# Design review: a minibinder against the arginine repressor

The starting design is an 86-residue minibinder with three helices, set against the arginine repressor from Eubacteriales, or possibly one domain of it.

Target sequence: MGRTTRQTKILEIISKKDIETQEELVAELKKANFDVTQATVSRDIKELGLIKVLGESRKYKYALEKTGNSNISVKLTNLFRESVISIESANNLIVVKTLSGSANAAAVMVDKSGYGGVLGCIAGDDTFLIVCKNEEVVDKVLEKLHDIIR

Starting binder: SAEEAQLAEEKKFVSDMTIVLMTQFRMLRELHKKGELNEKKFEEYKEDLKELKELAKERVKNKKLRESFIKSVDVMIQRGFDLLNQ

Here is the predicted structure of the unmutated complex.
């Protein structure tokens, strides 16, 4: 089993169980038939950007870093840049296509940025729509979104 | 309903795979910044991404969701190829 299958399993495990230590994560992976060392798991934790957070039982657990604990503007901007495939417009609408499962998260960046003249966003799984007051607003928002992608 | 719960579980799984997909590209981009990206590293990246396609075929029963994710993987393979050729 390869790196991406193992890393996906790690995310599944920590979402379902409170895992406090690397040794516990190694044990869970071995139960799932991954032949791993602590060194391999340590590298995966670093690559995925997992951090320890305080859980319900006053014990720490591994989790993905929350956007509220740092410069949220930078993290949202980076997420948008990484997940966006294409941006197109039609009249007063901007259609943003994203990686599968990323549309809602990418749309949060647009909502939080407070671009003038944007009436709102609606997201599906891999596409979200930005509703603008008029085409002049579309042009301004498109310029800002393209600057982020650069 | 049971159908809604299954779809929600599959969407969560796709979200996890997409995090892993973005992680692999981020690491490839870092190699490129260091001047360390070569054909061998790109082939390893491509094989890691192909593994995600196989995982989706095994774990994601909803056809539309599966095909959308597979397309996302292909986008990221192309982005990796573009980096290699810069």
């Amino acid at each position: 089993m390869g790196r991406t299958t193992r890393q996906t399993k790690i995310l599944e495990i920590i979402s379902k169980k409170d895992i406090e230590t690397q040794e516990e994560l190694v044990a869970e992976l071995k139960k799932a038939n991954f032949d791993v060392t602590q060194a391999t798991v340590s590298r995966d934790i670093k690559e995925l950007g997992l951090i320890k957070v305080l859980g319900e039982s006053r014990k720490y657990k591994y989790a993905l870093e929350k956007t509220g604990n740092s410069n949220i503007s930078v993290k949202l901007t980076n997420l948008f840049r990484e997940s966006v495939i294409s941006i197109e417009s039609a009249n007063n609408l901007i259609v943003v296509k994203t990686l599968s499962g990323s549309a809602n998260a990418a749309a949060v960046m647009v909502d939080k940025s407070g671009y003038g003249g944007v009436l709102g966003c609606i997201a599906g799984d891999d596409t979200f729509l930005i509703v603008c007051k008029n085409e002049e607003v579309v042009d301004k928002v498109l310029e800002k979104l393209h600057d982020i992608i650069r | 309903s049971a159908e809604e719960a299954q779809l929600a579980e599959e969407k969560k799984f796709v979200s996890d795979m997409t995090i892993v997909l973005m992680t692999q590209f981020r690491m490839l981009r870092e190699l490129h910044k260091k001047g360390e990206l070569n054909e061998k590293k790109f082939e390893e990246y491509k094989e890691d991404l192909k593994e995600l396609k196989e995982l989706a075929k095994e774990r994601v029963k909803n056809k539309k969701l599966r095909e959308s994710f597979i397309k996302s993987v292909d986008v990221m393979i192309q982005r990796g190829f573009d980096l290699l050729n810069q």

Every structure and outcome here reflects a prediction model's view of the interface, and none is a laboratory measurement.

Binder helices 1 and 2 lie against the target's N-terminal helix, from R3 to E12. Helix 1 also reaches target E47 and E82, while helix 3 sits by target L99 and S100. Each mutant is built on, and compared with, the best design so far, called the current lead.

## S68T

Binder S68, in helix 3, hydrogen bonds to target D126. The complex bearing S68T is likely no different in strength from that of the starting design, which remains the current lead. Threonine keeps a hydroxyl but only grazes D126, suggesting that the original bond contributes little.

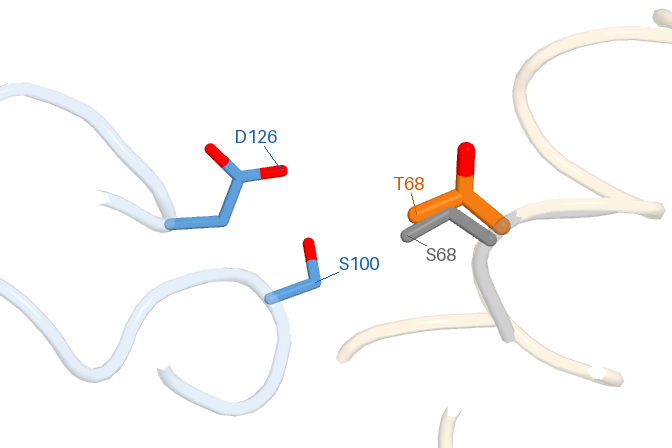
S68T beside target S100 and D126, with the old side chain gray, the new one orange and target residues blue. Only one of the repeated predictions is pictured each time, with dashes for its possible hydrogen bonds; the text goes by what most predictions agree on, which may be fewer bonds.

## R26K + E51I + L65R

Binder R26 forms a salt bridge with target E82, and L65 brushes target S100 and D125. E51, in helix 2, hydrogen bonds to the backbone of target G2 and T4 and to the T4 and T5 side chains. The model says these edits weaken the interface.

K26 has no stable partner, I51 makes only glancing contact and R65 stays peripheral. Losing the salt bridge or the hydrogen bonds is a plausible cause, though the effects cannot be separated.

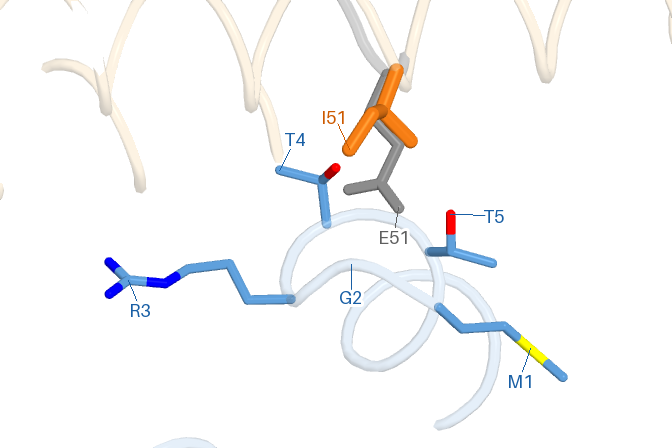
E51I with target residues M1 through T5.

## F13W + Q24L + E51N

In binder helix 1, F13 rests on target T8 and E12, while Q24 touches target T4 and hydrogen bonds to Q7. Binder E51 holds the target's N-terminus. Checked in silico, the combination looks like a major downgrade.

The model cannot place this binder reliably, so new contacts are unknown. Leucine cannot make glutamine's hydrogen bond, asparagine lacks glutamate's reach and charge, and tryptophan needs more room; any of these could contribute.

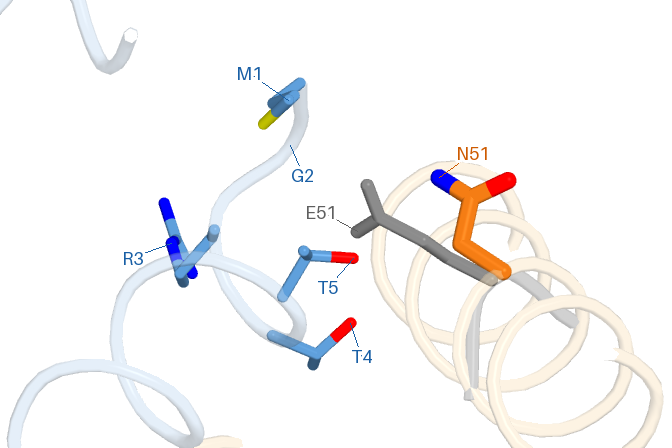
E51N near target M1 through T5, with the mutant laid onto the earlier design's pose.

## M17S + L52F + S68T

Binder M17 skims target T8, L52 packs against target T4, and S68 bonds to target D126. The complex with these edits is likely far looser than with the current lead, and no dependable pose emerges. Since S68T alone is neutral, suspicion falls on the other edits or the combination. Phenylalanine may crowd target T4, or serine may leave the binder poorly packed.

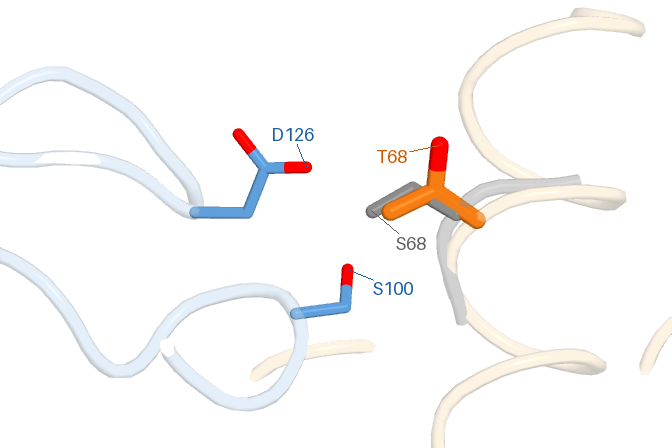
The S68T edit of this mutant, with target S100 and D126.

## S72M

Binder S72, in helix 3, touches target L99 and hydrogen bonds to the backbone of target S100. The model says S72M strengthens the interface, and it becomes the current lead.

M72 itself has no consistent target contact. The pose shifts: binder R26 gains a hydrogen bond to the target E47 backbone and D48 packs against target T4, while binder V14 and T18 lose contacts around target L99 and S100. The benefit may come from this reseating, as methionine's own contacts do not explain it.

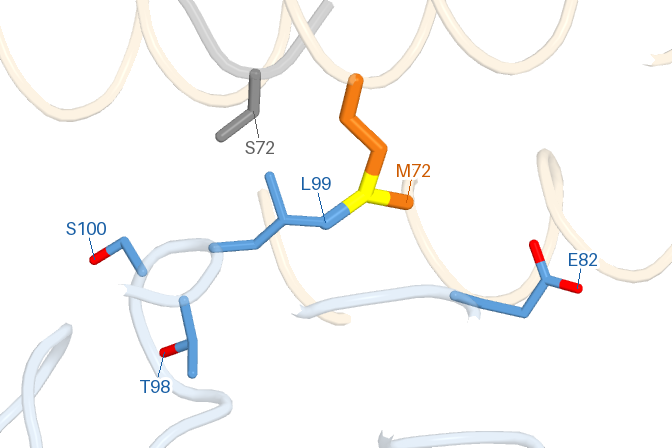
S72M with target E82, T98, L99 and S100.

## K64N

Binder K64, in helix 3, has no lasting contact with the target at this stage. In silico, K64N looks like a wash and is not kept. Asparagine finds no partner either, as might be expected of a polar swap away from the contact surface.

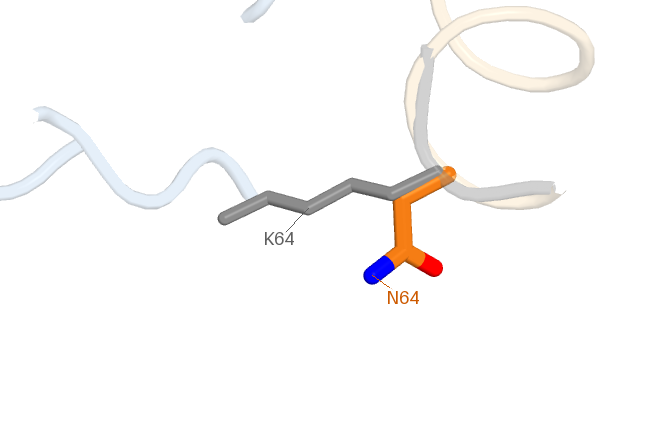
K64N, with the old binder laid onto the new pose and no target residue near enough to draw.

## M22K

Binder M22, in helix 1, only brushes target E82 in the current lead. The complex bearing M22K is likely looser. The pose moves, and lysine grazes target R81 and V84 without pairing with E82. An unpaired charge may be costly at a position that began against nonpolar target L79 and L99.

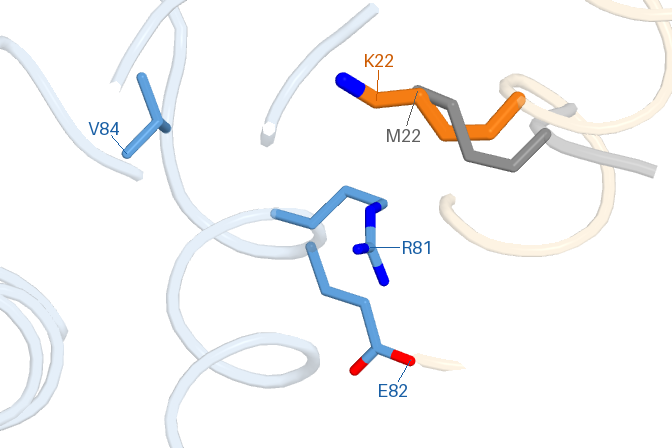
M22K with target R81, E82 and V84.

## L55I

Binder L55, in helix 2, lies against target T5 and T8. The model says L55I weakens the interface. Isoleucine keeps T5 but loses T8, and the pose shifts. Branching closer to the backbone probably prevents it from spanning both threonines, despite its equal size.

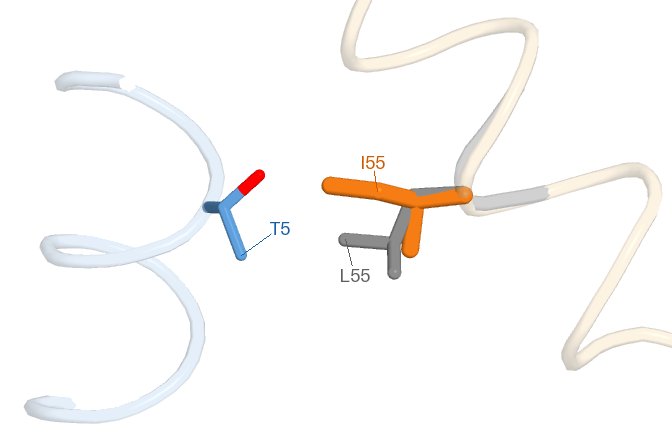
L55I and target T5, with the old binder laid onto the new pose.

## F13Y + V20I + R29S

Along binder helix 1, F13 touches target T8 and E12, V20 sits against target T4, Q7 and T8, and R29 pairs with target E82. Checked computationally, the set looks like a downgrade.

Y13 retains only T8, I20 trades T8 for target L11 and L48, and S29 loses the salt bridge. Binder Q24 also loses its bond to target Q7. Both the missing charge and the extra bulk could matter.

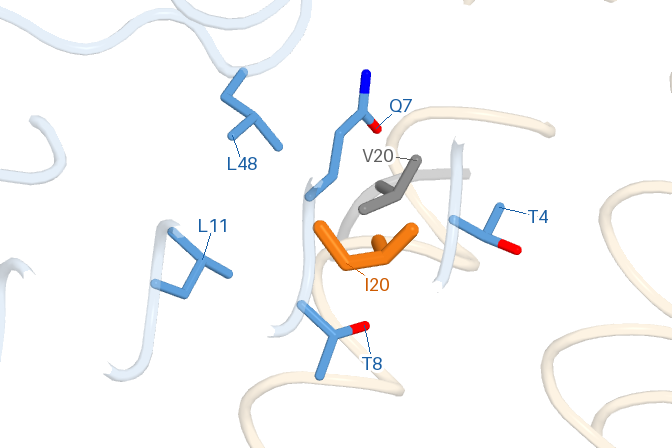
V20I among target T4, Q7, T8, L11 and L48.

## M27Y + E51S + R79K

Binder M27 packs against target E47, E51 bonds to the target's N-terminus, and R79 now forms a salt bridge with target E82. The resulting complex is likely looser than with the current lead.

Y27 loses its hold on E47, S51 scarcely reaches target T4 and T5, and K79 lies against target L99 instead. Serine seems too short to replace glutamate's hydrogen bonds, although the other losses may count too.

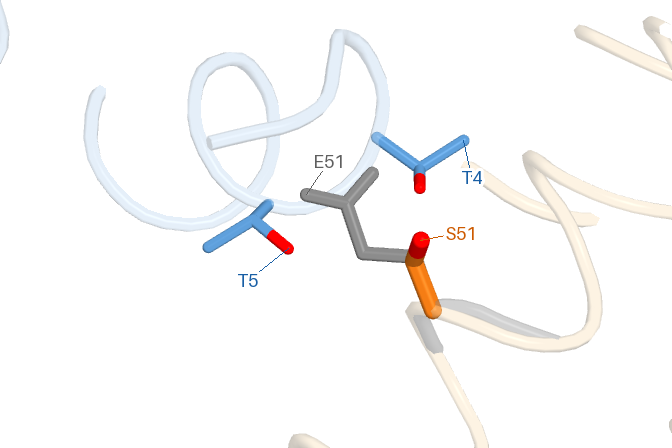
E51S with target T4 and T5, the old binder laid onto the new pose.

## K12L + D48R + L65P

Binder D48, in helix 2, forms a salt bridge with target R3 and contacts T4. Binder K12 grazes target L11 and S15, and L65 has no regular partner. The model says these edits greatly weaken the interface.

In a shifted pose, R48 keeps the backbone hydrogen bond to T4 but puts positive charge beside R3. Neither L12 nor P65 engages the target. Charge repulsion is a likely contributor, and proline may also distort helix 3.

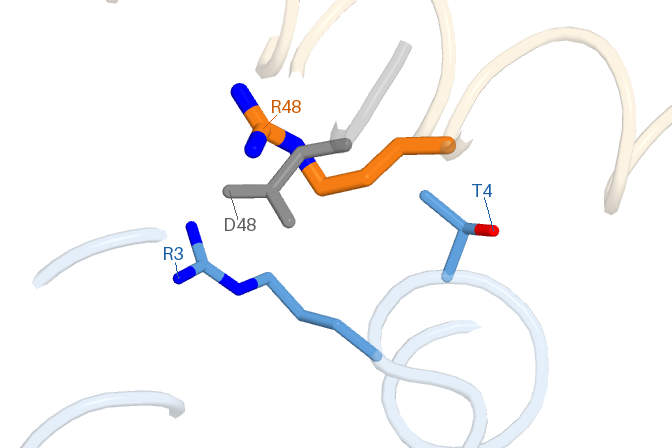
D48R with target R3 and T4.

## V20W + F25M + M27I

Binder V20 fits against target T4, Q7 and T8, M27 touches target E47, and F25 makes no persistent contact. In silico, this looks like a severe downgrade. No trustworthy pose is available to explain it, but tryptophan may simply be too large for valine's place against the target helix.

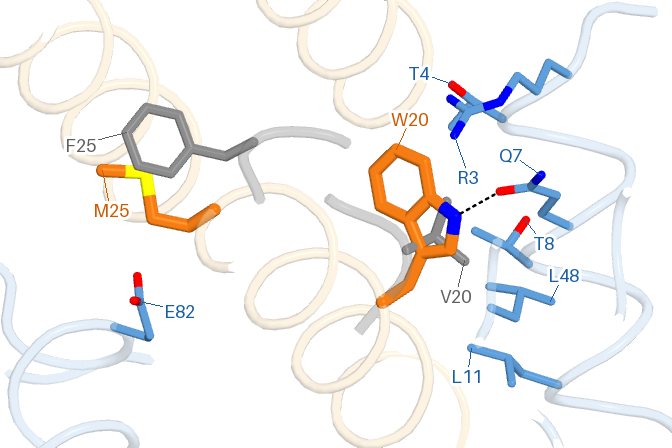
V20W and F25M with target R3, T4, Q7, T8, L11, L48 and E82.

## D16L

Binder D16, in helix 1, packs against target L11. The complex bearing D16L is likely tighter, and this mutant becomes the current lead, retaining S72M.

Leucine touches both target L11 and E12. The gain plausibly comes from removing a negative charge next to a hydrophobic residue and an acidic one.

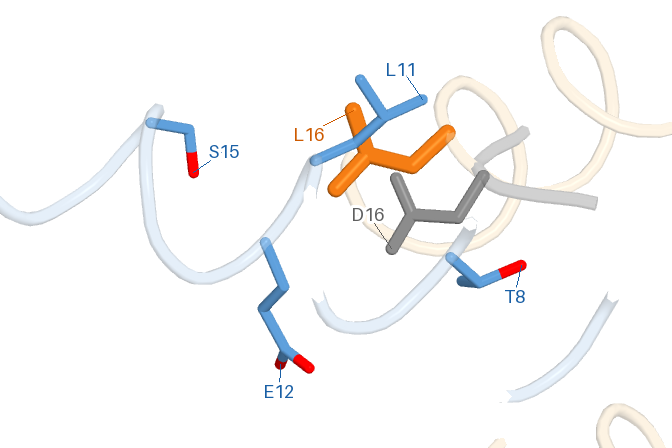
D16L with target T8, L11, E12 and S15.

## K12E + K71R + M76F

Binder K12, K71 and M76 make only faint contact with target S15, S100 and L99, respectively. The model says the edits strengthen the interface, and all three join the current lead.

Binder E12 forms a salt bridge with target K112, R71 forms one with target D125, and F76 packs against target E82. Binder T18 and I19 also gain target L76, and M22 gains target N78. Better charge pairing and broader packing probably help, but no single edit can take the credit.

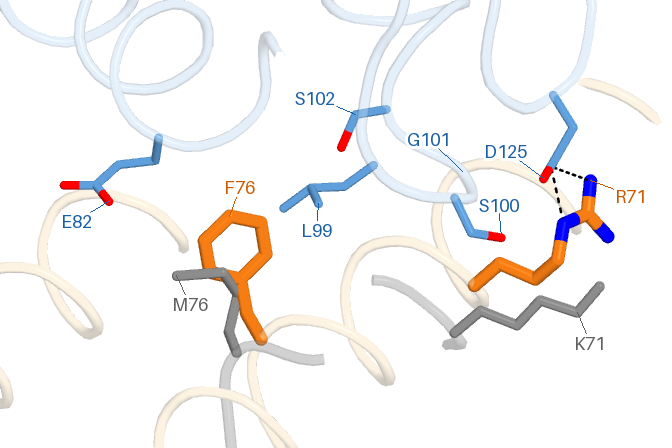
K71R and M76F with target E82, L99, S100, G101, S102 and D125.

## M22F

Binder M22 now nestles against target N78, L79 and E82. Checked in silico, M22F looks like a downgrade. The ring keeps L79 and E82 but loses N78, and neighbouring binder T18, I19 and F25 lose contacts, though T18 picks up target A105. Together with M22K, this suggests a site suited to a side chain that is both flexible and nonpolar.

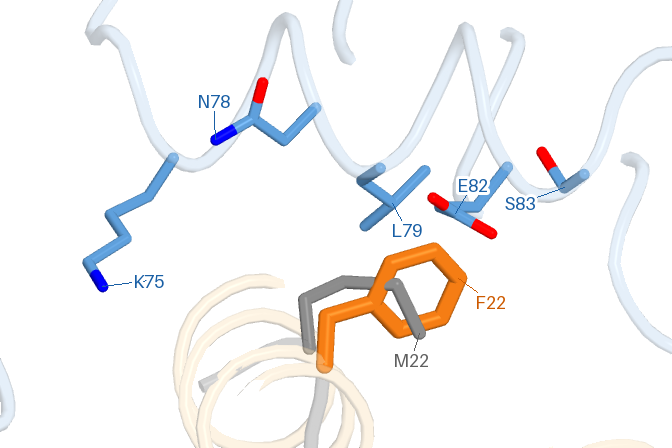
M22F with target K75, N78, L79, E82 and S83.

## R59K

Binder R59, in helix 2, forms a salt bridge with target E12 while lying near the like charge of target K9. The complex bearing R59K is likely about as tight, and the edit is not carried forward. Lysine engages neither residue, so lost attraction and relieved repulsion may cancel.

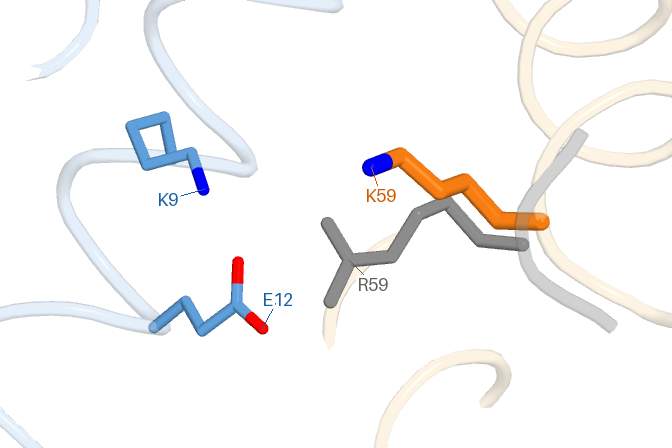
R59K with target K9 and E12.

## L16T

Binder L16 rests on target L11 and E12. The model says L16T leaves the strength of the interface intact, and the current lead keeps leucine. Threonine packs against target T8 and L11. Its similar showing suggests that removing aspartate matters more here than adding leucine's bulk.

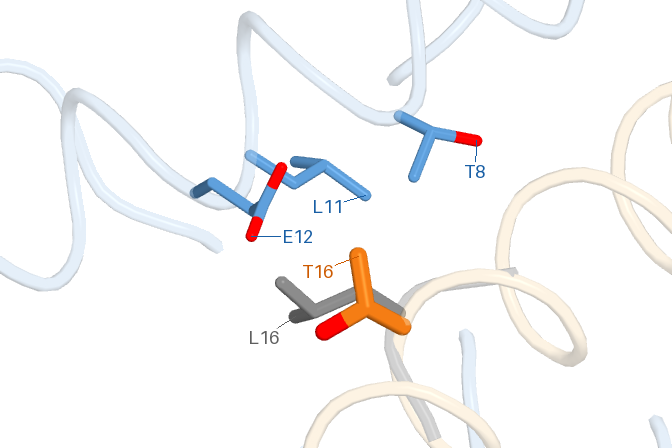
L16T with target T8, L11 and E12.

## R71H

Binder R71, in helix 3, packs against target D125 and forms a salt bridge with it. In silico, R71H looks like a downgrade. Histidine offers a hydrogen bond in place of the bridge, and binder M22 loses target N78 and E82. Arginine's reach and positive charge probably suit D125 better than a shorter, mostly neutral ring.

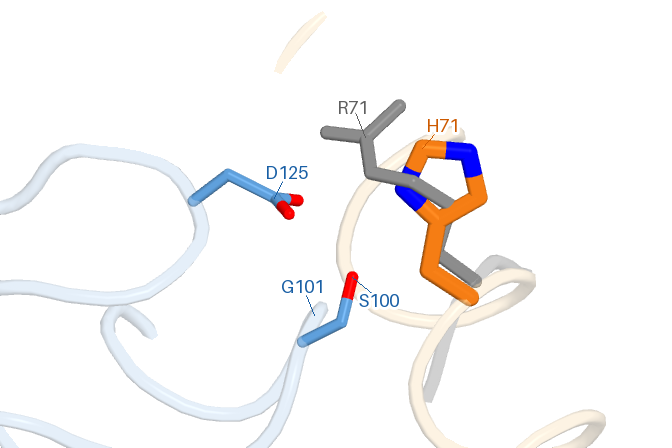
R71H with target S100, G101 and D125.

## The final design: K12E + D16L + K71R + S72M + M76F

The best design overall carries these five edits. It is predicted to bind far better than the start, with a confidently modelled interface. In this complex, binder M72 does contact the target, at G101, S102 and A105.

Final binder: SAEEAQLAEEKEFVSLMTIVLMTQFRMLRELHKKGELNEKKFEEYKEDLKELKELAKERVKNKKLRESFIRMVDVFIQRGFDLLNQ

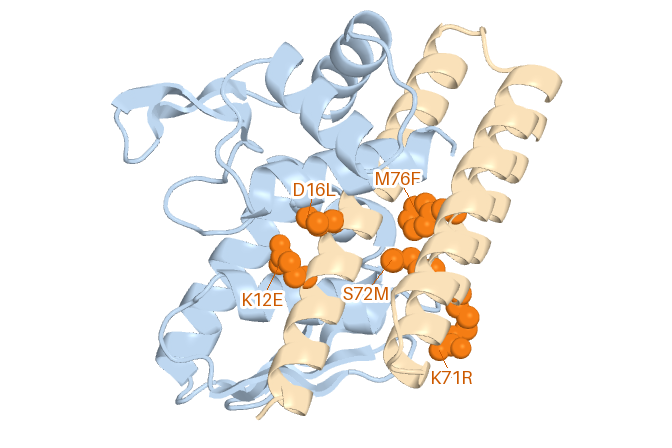
The whole final complex, with the target pale blue, the binder pale orange and side chains that differ from the start as orange spheres.

## What this target wants from a binder

At the start of the target's N-terminal helix, the predictions favor acidic partners: binder D48 to pair with target R3, and E51 to accept hydrogen bonds from target G2, T4 and T5. Every mutant replacing either fares worse, though always alongside other edits. Further along that helix, the favored designs keep a compact V20, a hydrogen-bonding Q24 and nonpolar F13, L52 and L55 on the binder. Of these, only L55 is tested alone. Binder position 16 does better uncharged, with leucine and threonine about equal.

Around target N78, L79 and E82, the predictions favor flexible methionine at binder position 22, with R26, R29 and R79 supplying salt bridges to E82. Arginine is preferred to histidine at binder position 71, facing target D125, and methionine to serine at 72. Binder E12, facing target K112, and F76 belong to a favorable combination, but their separate worth is unknown.

The predictions argue against lysine or phenylalanine at binder position 22 and isoleucine at 55. With less certainty, because the edits come in groups, they also discourage positive charge at 48, loss of glutamate at 51, extra bulk at 20 or 52, and proline in helix 3. Binder positions 59, 64 and 68 tolerate the polar swaps tried, with no predicted gain.